# Mutating a minibinder against mycothiol-dependent maleylpyruvate isomerase metal-binding domain-containing protein

The target is a mycothiol-dependent maleylpyruvate isomerase metal-binding domain-containing protein from Actinomycetes.

Target sequence: MRTEEIWTYVEAERVSLAELLAGLTAEQWRTPSLCPGWSVQDVAAHVISSPQARVLPVVAGMVRARGDFNRFVFDEARRAGATYSPGEILAQYDRYAGSRRRPVGTVPMDPLLDVLIHGQDIAVPLGIRRLMPPEAARAAADRIWVKSFPFKARRRFAGVRLVATDVDWSAGSGAELRGPIAALLQLLSGRTHVTPQLTGSGVSHLTDR

Starting binder: MTPEEFDRILKKYPKLFGEFVDYLQNLSEEEIEQFIDDLEAAGYPDAARLFRKMFEAWLAYVFGEPLQ

All structures and binding effects here are computed predictions, not laboratory measurements.

## Glutamate 30 to aspartate, alanine 60 to leucine

Is the binder with these mutations predicted to be weaker or stronger? Neither. Position 30 goes from grazing the target's Arg143 and Val146 to having no lasting contact. Leu60 rests against target Phe149, which alanine only brushes, but the pair brings no net gain. The starting design remains the parent, the best design so far, on which each step builds.

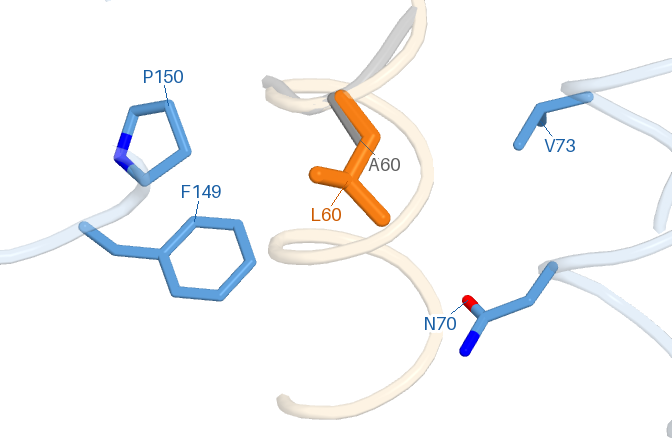
Alanine 60 to leucine, with the old side chain gray, the new one orange, and target Asn70, Val73, Phe149 and Pro150 blue. Here and below, any dashes link polar atoms that lie close in one sampled model; some don't hold up in repeat predictions, and the text doesn't count them.

## Phenylalanine 17 to valine, leucine 67 to methionine

Would this pair be expected to mature affinity? No, predicted affinity stays flat, and the parent is kept. Val17 still meets target Leu56, while Met67 keeps target Asn70 and Phe149 but loses Phe69. Both replacements are hydrophobic, which may explain the tolerance.

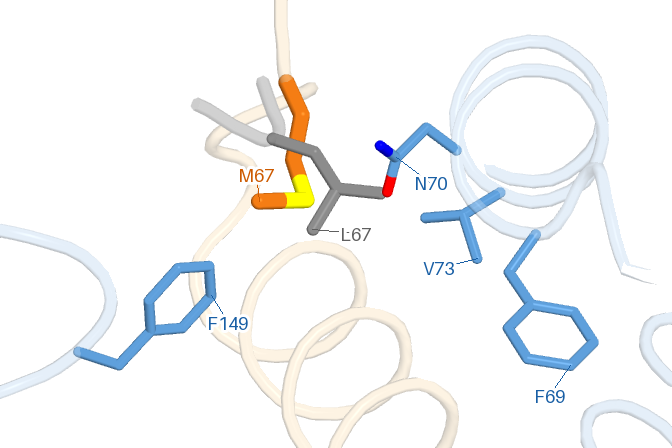
Leucine 67 to methionine, with target Phe69, Asn70, Val73 and Phe149.

## Tyrosine 13 to asparagine

Is this mutation predicted to be beneficial, detrimental or neutral? Neutral, so it is not carried forward. Neither side chain at this loop position steadily touches the target.

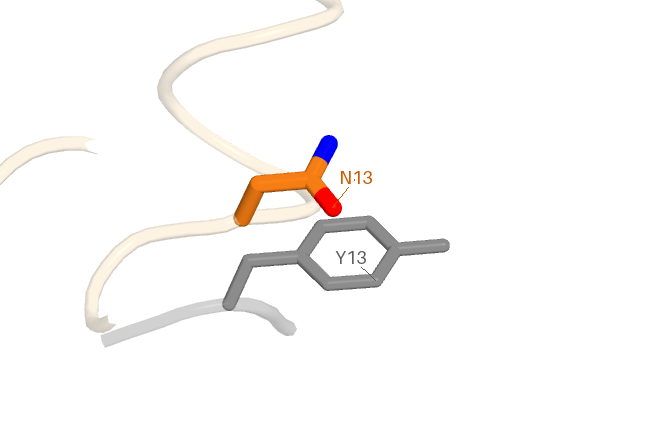
Tyrosine 13 to asparagine, with the old binder overlaid on the new pose and no target residue near enough to draw.

## Phenylalanine 6 to leucine

Does leucine here make modelled binding weaker or stronger? Neither, and the parent stays. In the binder's first helix, Phe6 lies against target Val59 and Ala60, whereas Leu6 meets Val63. One hydrophobic contact seems to substitute for another.

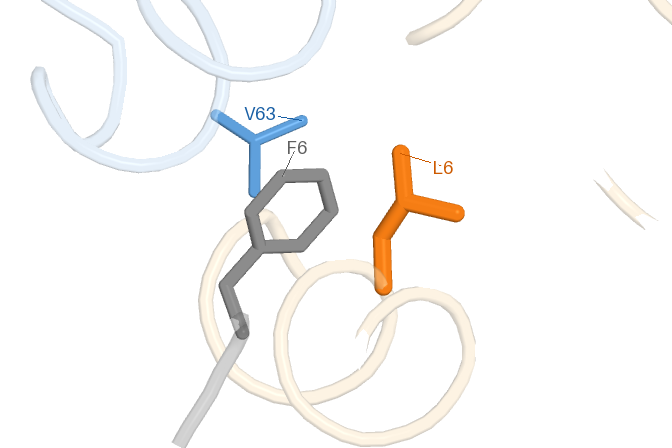
Phenylalanine 6 to leucine beside target Val63, with the old binder overlaid on the new pose.

## Glutamate 29 to histidine

Would this count as an affinity-maturing mutation? No, computed affinity is about the same, and Glu29 stays. Glutamate forms salt bridges from the third helix to target Arg143 and Lys147. Histidine instead hydrogen-bonds to Lys147, touches target Phe149 and makes a backbone hydrogen bond with target Gly105, which may offset the lost charge pairing.

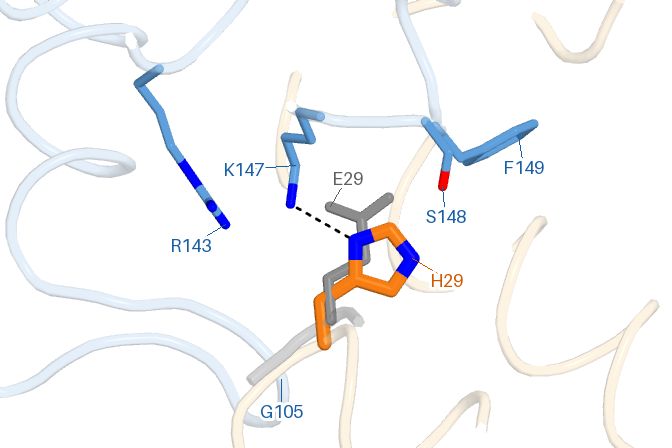
Glutamate 29 to histidine, with target Gly105, Arg143, Lys147 and Phe149.

## Leucine 27 to methionine

Which label fits the prediction: beneficial, detrimental or neutral? Beneficial, and this becomes the parent. The loop residue's own contacts do not explain why: Leu27 skims target Gly105 and Thr106, and Met27 has no steady partner. Elsewhere, binder Pro3 and Phe6 gain target Arg66, and binder Met1 makes a backbone hydrogen bond with target Gly67. Some earlier first-helix contacts disappear, suggesting that the helix settles differently.

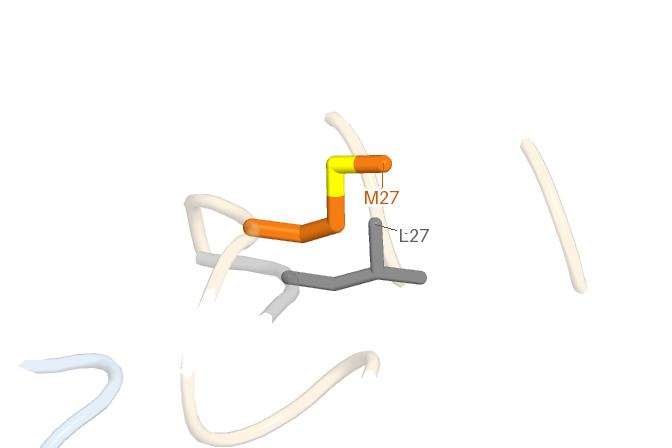
Leucine 27 to methionine, with the old binder overlaid on the new pose and no target residue near enough to draw.

## Alanine 60 to glycine, proline 66 to leucine

Weaker or stronger: the binder with both mutations? Stronger in the prediction, so both are carried forward. Gly60 loosens alanine's contact with target Val73. Leu66 reaches target Phe74, where proline has no stable contact, and the backbone of binder Leu67 gains a hydrogen bond to target Asn70. This step alone cannot divide the credit.

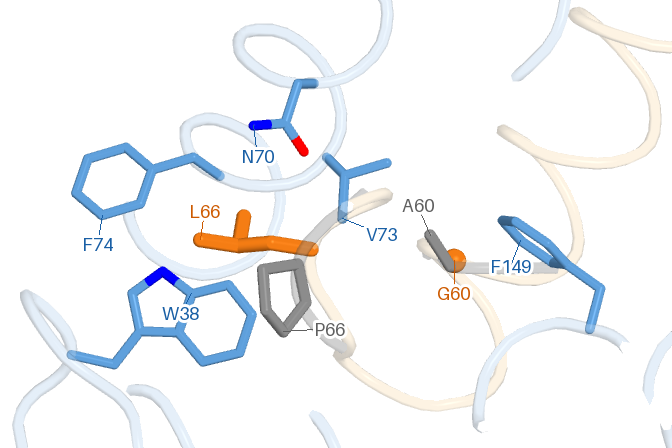
Proline 66 to leucine and alanine 60 to glycine, with target Asn70, Val73, Phe74 and Phe149.

## Isoleucine 32 to tyrosine

Would tyrosine here mature affinity? No, it sharply erodes predicted affinity and is dropped. Ile32 has no lasting target contact, and the variant cannot be placed reliably on the target. The larger ring may disrupt the binder's own packing around its third helix.

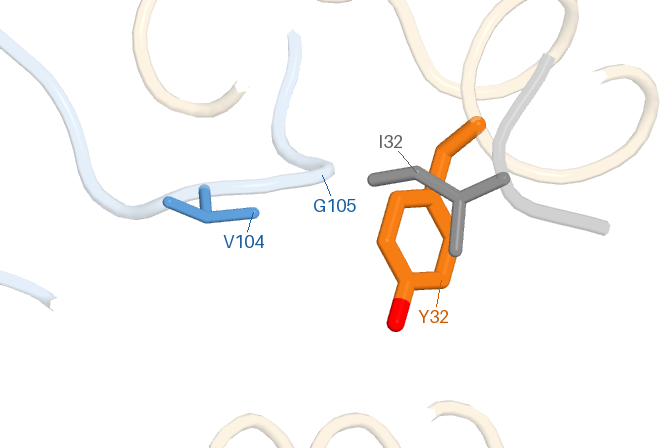
Isoleucine 32 to tyrosine, with target Val104 and Gly105.

## Aspartate 7 to glutamate, valine 62 to histidine

Beneficial, detrimental or neutral: how is this pair predicted to fare? Highly detrimental, so the parent stands. In the parent, Asp7 forms a salt bridge with target Arg66, and Val62 sits against target Pro103. The variant has no trustworthy bound structure. A bulkier, polar histidine may fit poorly at Pro103, but neither mutation is tested alone.

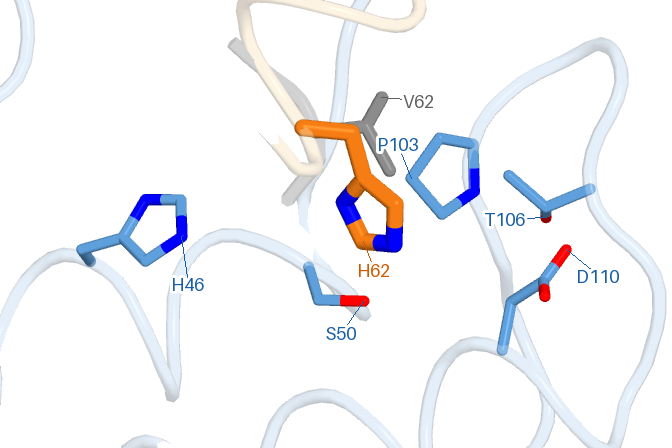
Valine 62 to histidine, with target His46, Pro103, Thr106 and Asp110.

## Glutamate 29 to lysine, glycine 64 to tyrosine

Is binding expected to be weaker or stronger with these two? Much weaker, and neither is kept. Lys29 forfeits the salt bridges to target Arg143 and Lys147. Tyr64 presses against target Trp38 and Val73, where glycine makes only glancing contacts, and binder Phe63 loses its backbone hydrogen bond to target His118. Charge reversal and loop crowding could both contribute.

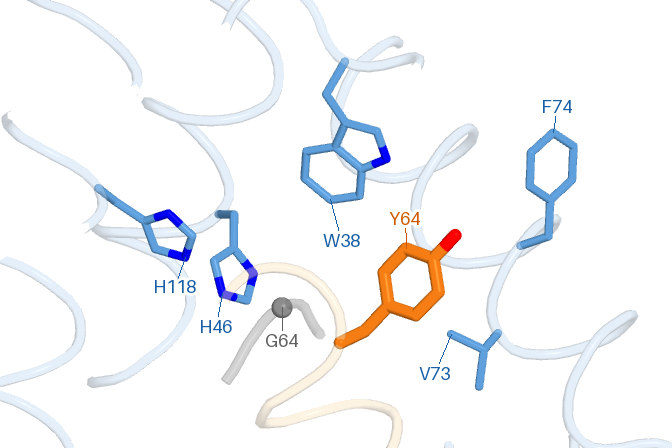
Glycine 64 to tyrosine, with target Trp38, His46, Val73 and His118.

## Tyrosine 23 to glutamate

Is this an affinity-maturing change? No, modelled affinity holds level, and the parent is unchanged. Neither residue at this second-helix position engages the target, so the new charge appears to find no partner there.

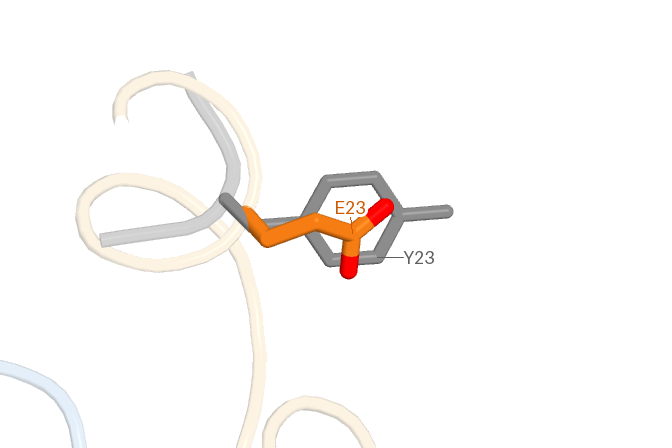
Tyrosine 23 to glutamate, with no target residue near enough to draw.

## Leucine 66 to proline

Is restoring proline beneficial, detrimental or neutral? Neutral by prediction, and Leu66 stays. Proline gives up the contact with target Phe74 at no clear cost. This suggests that the earlier paired gain owes more to Gly60 than to Leu66.

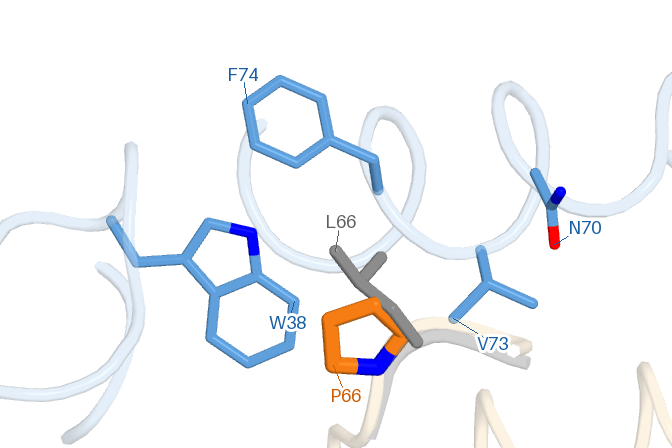
Leucine 66 to proline, with target Trp38, Asn70, Val73 and Phe74.

## Aspartate 7 to glutamate, glycine 64 to leucine

Weaker or stronger: the binder carrying this pair? Far weaker in the model, so it is set aside. The parent's Asp7 pairs with target Arg66, and its Gly64 lightly touches target Trp38, His46, Asp114 and His118. The variant's placement is too uncertain to give contacts. Leucine may crowd the loop, though Glu7 could also be responsible.

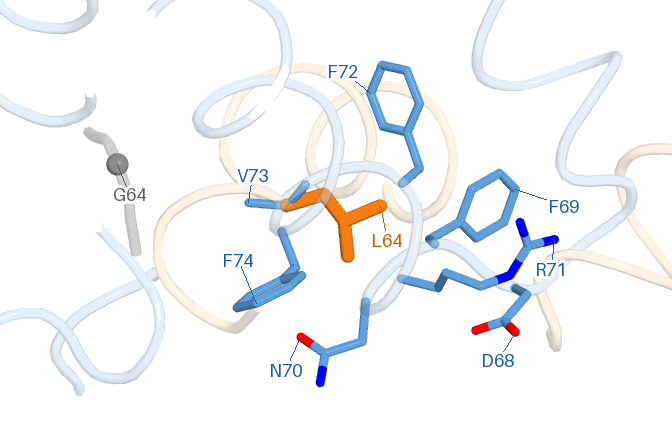
Glycine 64 to leucine, with the variant overlaid on the parent's pose beside target residues Asp68 through Phe74.

## Aspartate 7 to threonine, methionine 54 to glycine

Would these mutations mature affinity? No, predicted affinity falls steeply, and both are discarded. No dependable complex emerges. Threonine lacks the charge that pairs with target Arg66, while glycine removes the side chain lying against target Met62 and Phe69 and may destabilize the binder's fourth helix. Either loss could matter.

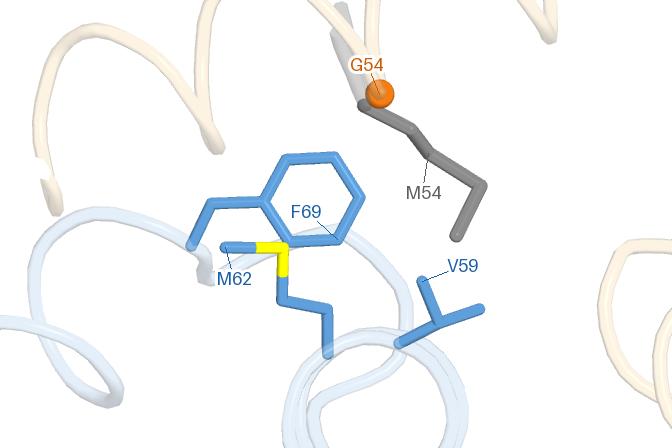
Methionine 54 to glycine, with target Val59, Met62 and Phe69.

## Glutamate 29 to lysine, glutamate 56 to glutamine

Which describes this pair: beneficial, detrimental or neutral? Detrimental to predicted binding, so the parent is retained. Gln56 touches target Phe149 just as glutamate does. Lys29 replaces the salt bridges with a positive charge near target Lys147, making it the likelier cause, although it is not isolated.

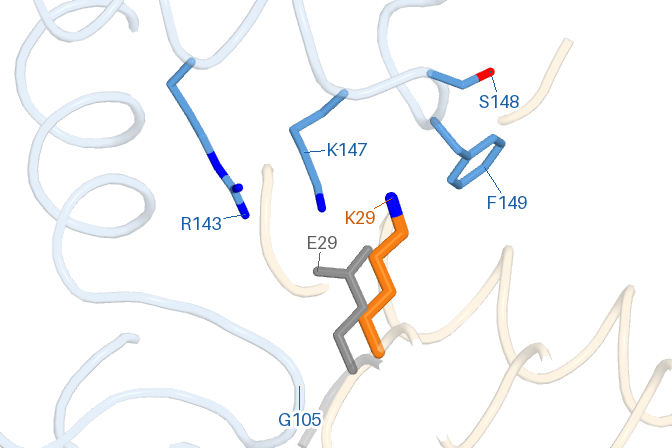
Glutamate 29 to lysine, with target Gly105, Arg143, Lys147 and Phe149.

## Phenylalanine 6 to glycine

Does glycine here leave computed binding weaker or stronger? Much weaker, and it is not adopted. In this parent, Phe6 nestles among target Val63, Arg66, Gly67 and Phe69. Glycine holds none of them, and binder Leu67 also loses target Phe69 and Val73. Lost packing and a more flexible first helix are both plausible causes.

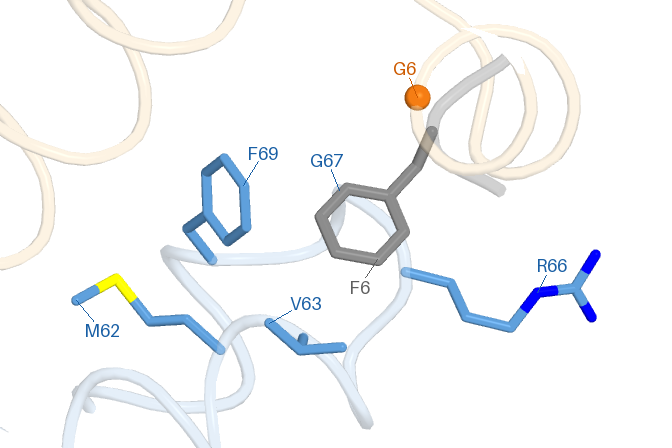
Phenylalanine 6 to glycine, with target Val63, Arg66, Gly67 and Phe69.

## Phenylalanine 6 to histidine, methionine 27 to tyrosine

Would this pair be considered affinity-maturing? Yes, it improves predicted affinity, and both mutations are kept. His6 preserves a ring against target Val63, Arg66 and Gly67, though it loses Phe69. Met27 grazes target Val104 and Gly105 in the parent, and Tyr27 only brushes Gly105. These contacts do not explain the gain, and neither mutation can be credited alone.

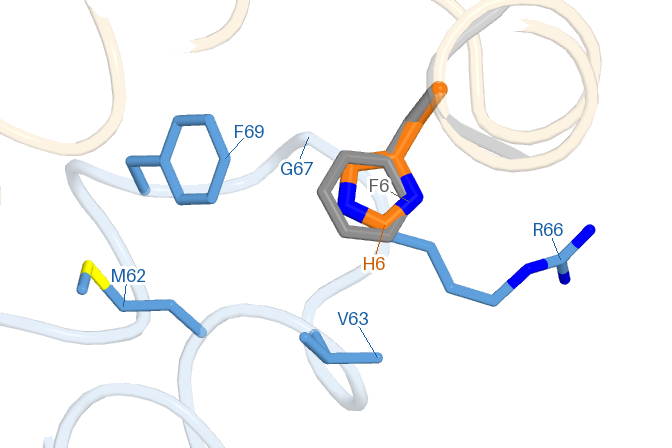
Phenylalanine 6 to histidine, with target Val63, Arg66, Gly67 and Phe69.

## What this target wants from a binder

The last step gives the best design, predicted to bind far better than the start, with a confidently modelled interface. It carries phenylalanine 6 to histidine, leucine 27 to tyrosine, alanine 60 to glycine and proline 66 to leucine.

Final binder: MTPEEHDRILKKYPKLFGEFVDYLQNYSEEEIEQFIDDLEAAGYPDAARLFRKMFEAWLGYVFGELLQ

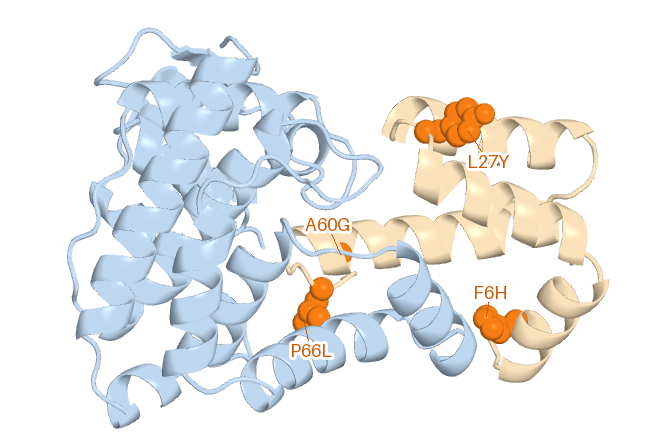
The final complex, with the target pale blue, the binder pale orange and side chains that differ from the start as orange spheres.

The predictions favor a largely hydrophobic face on the binder's fourth helix. Met54 and Ala57 cover target Met62 and Phe69, and Val62 meets target Pro103. Trp58 lies among target Val55, Val58, Pro103 and Val104, while Phe63 contacts target Pro150 and Phe151; neither aromatic residue is tested by mutation. The binder's backbone from Val62 to Gly64 hydrogen-bonds to target His46 and His118. In the tail, Glu65 pairs with target Arg191, and Leu67 contacts target Phe69, Asn70, Val73 and Phe149.

Around this core, the predictions favor a substantial side chain at binder position 6, aspartate at 7 facing target Arg66, and glycine at 60. Position 29 suits glutamate facing target Arg143 and Lys147, with histidine tolerated. Methionine and tyrosine at 27 both appear in improved designs despite little direct contact.

They disfavor glycine at binder position 6 and tyrosine at 32. Lysine at 29, glycine at 54, histidine at 62, bulky residues at 64 and replacements for Asp7 also look best avoided, though that evidence comes only from paired mutations.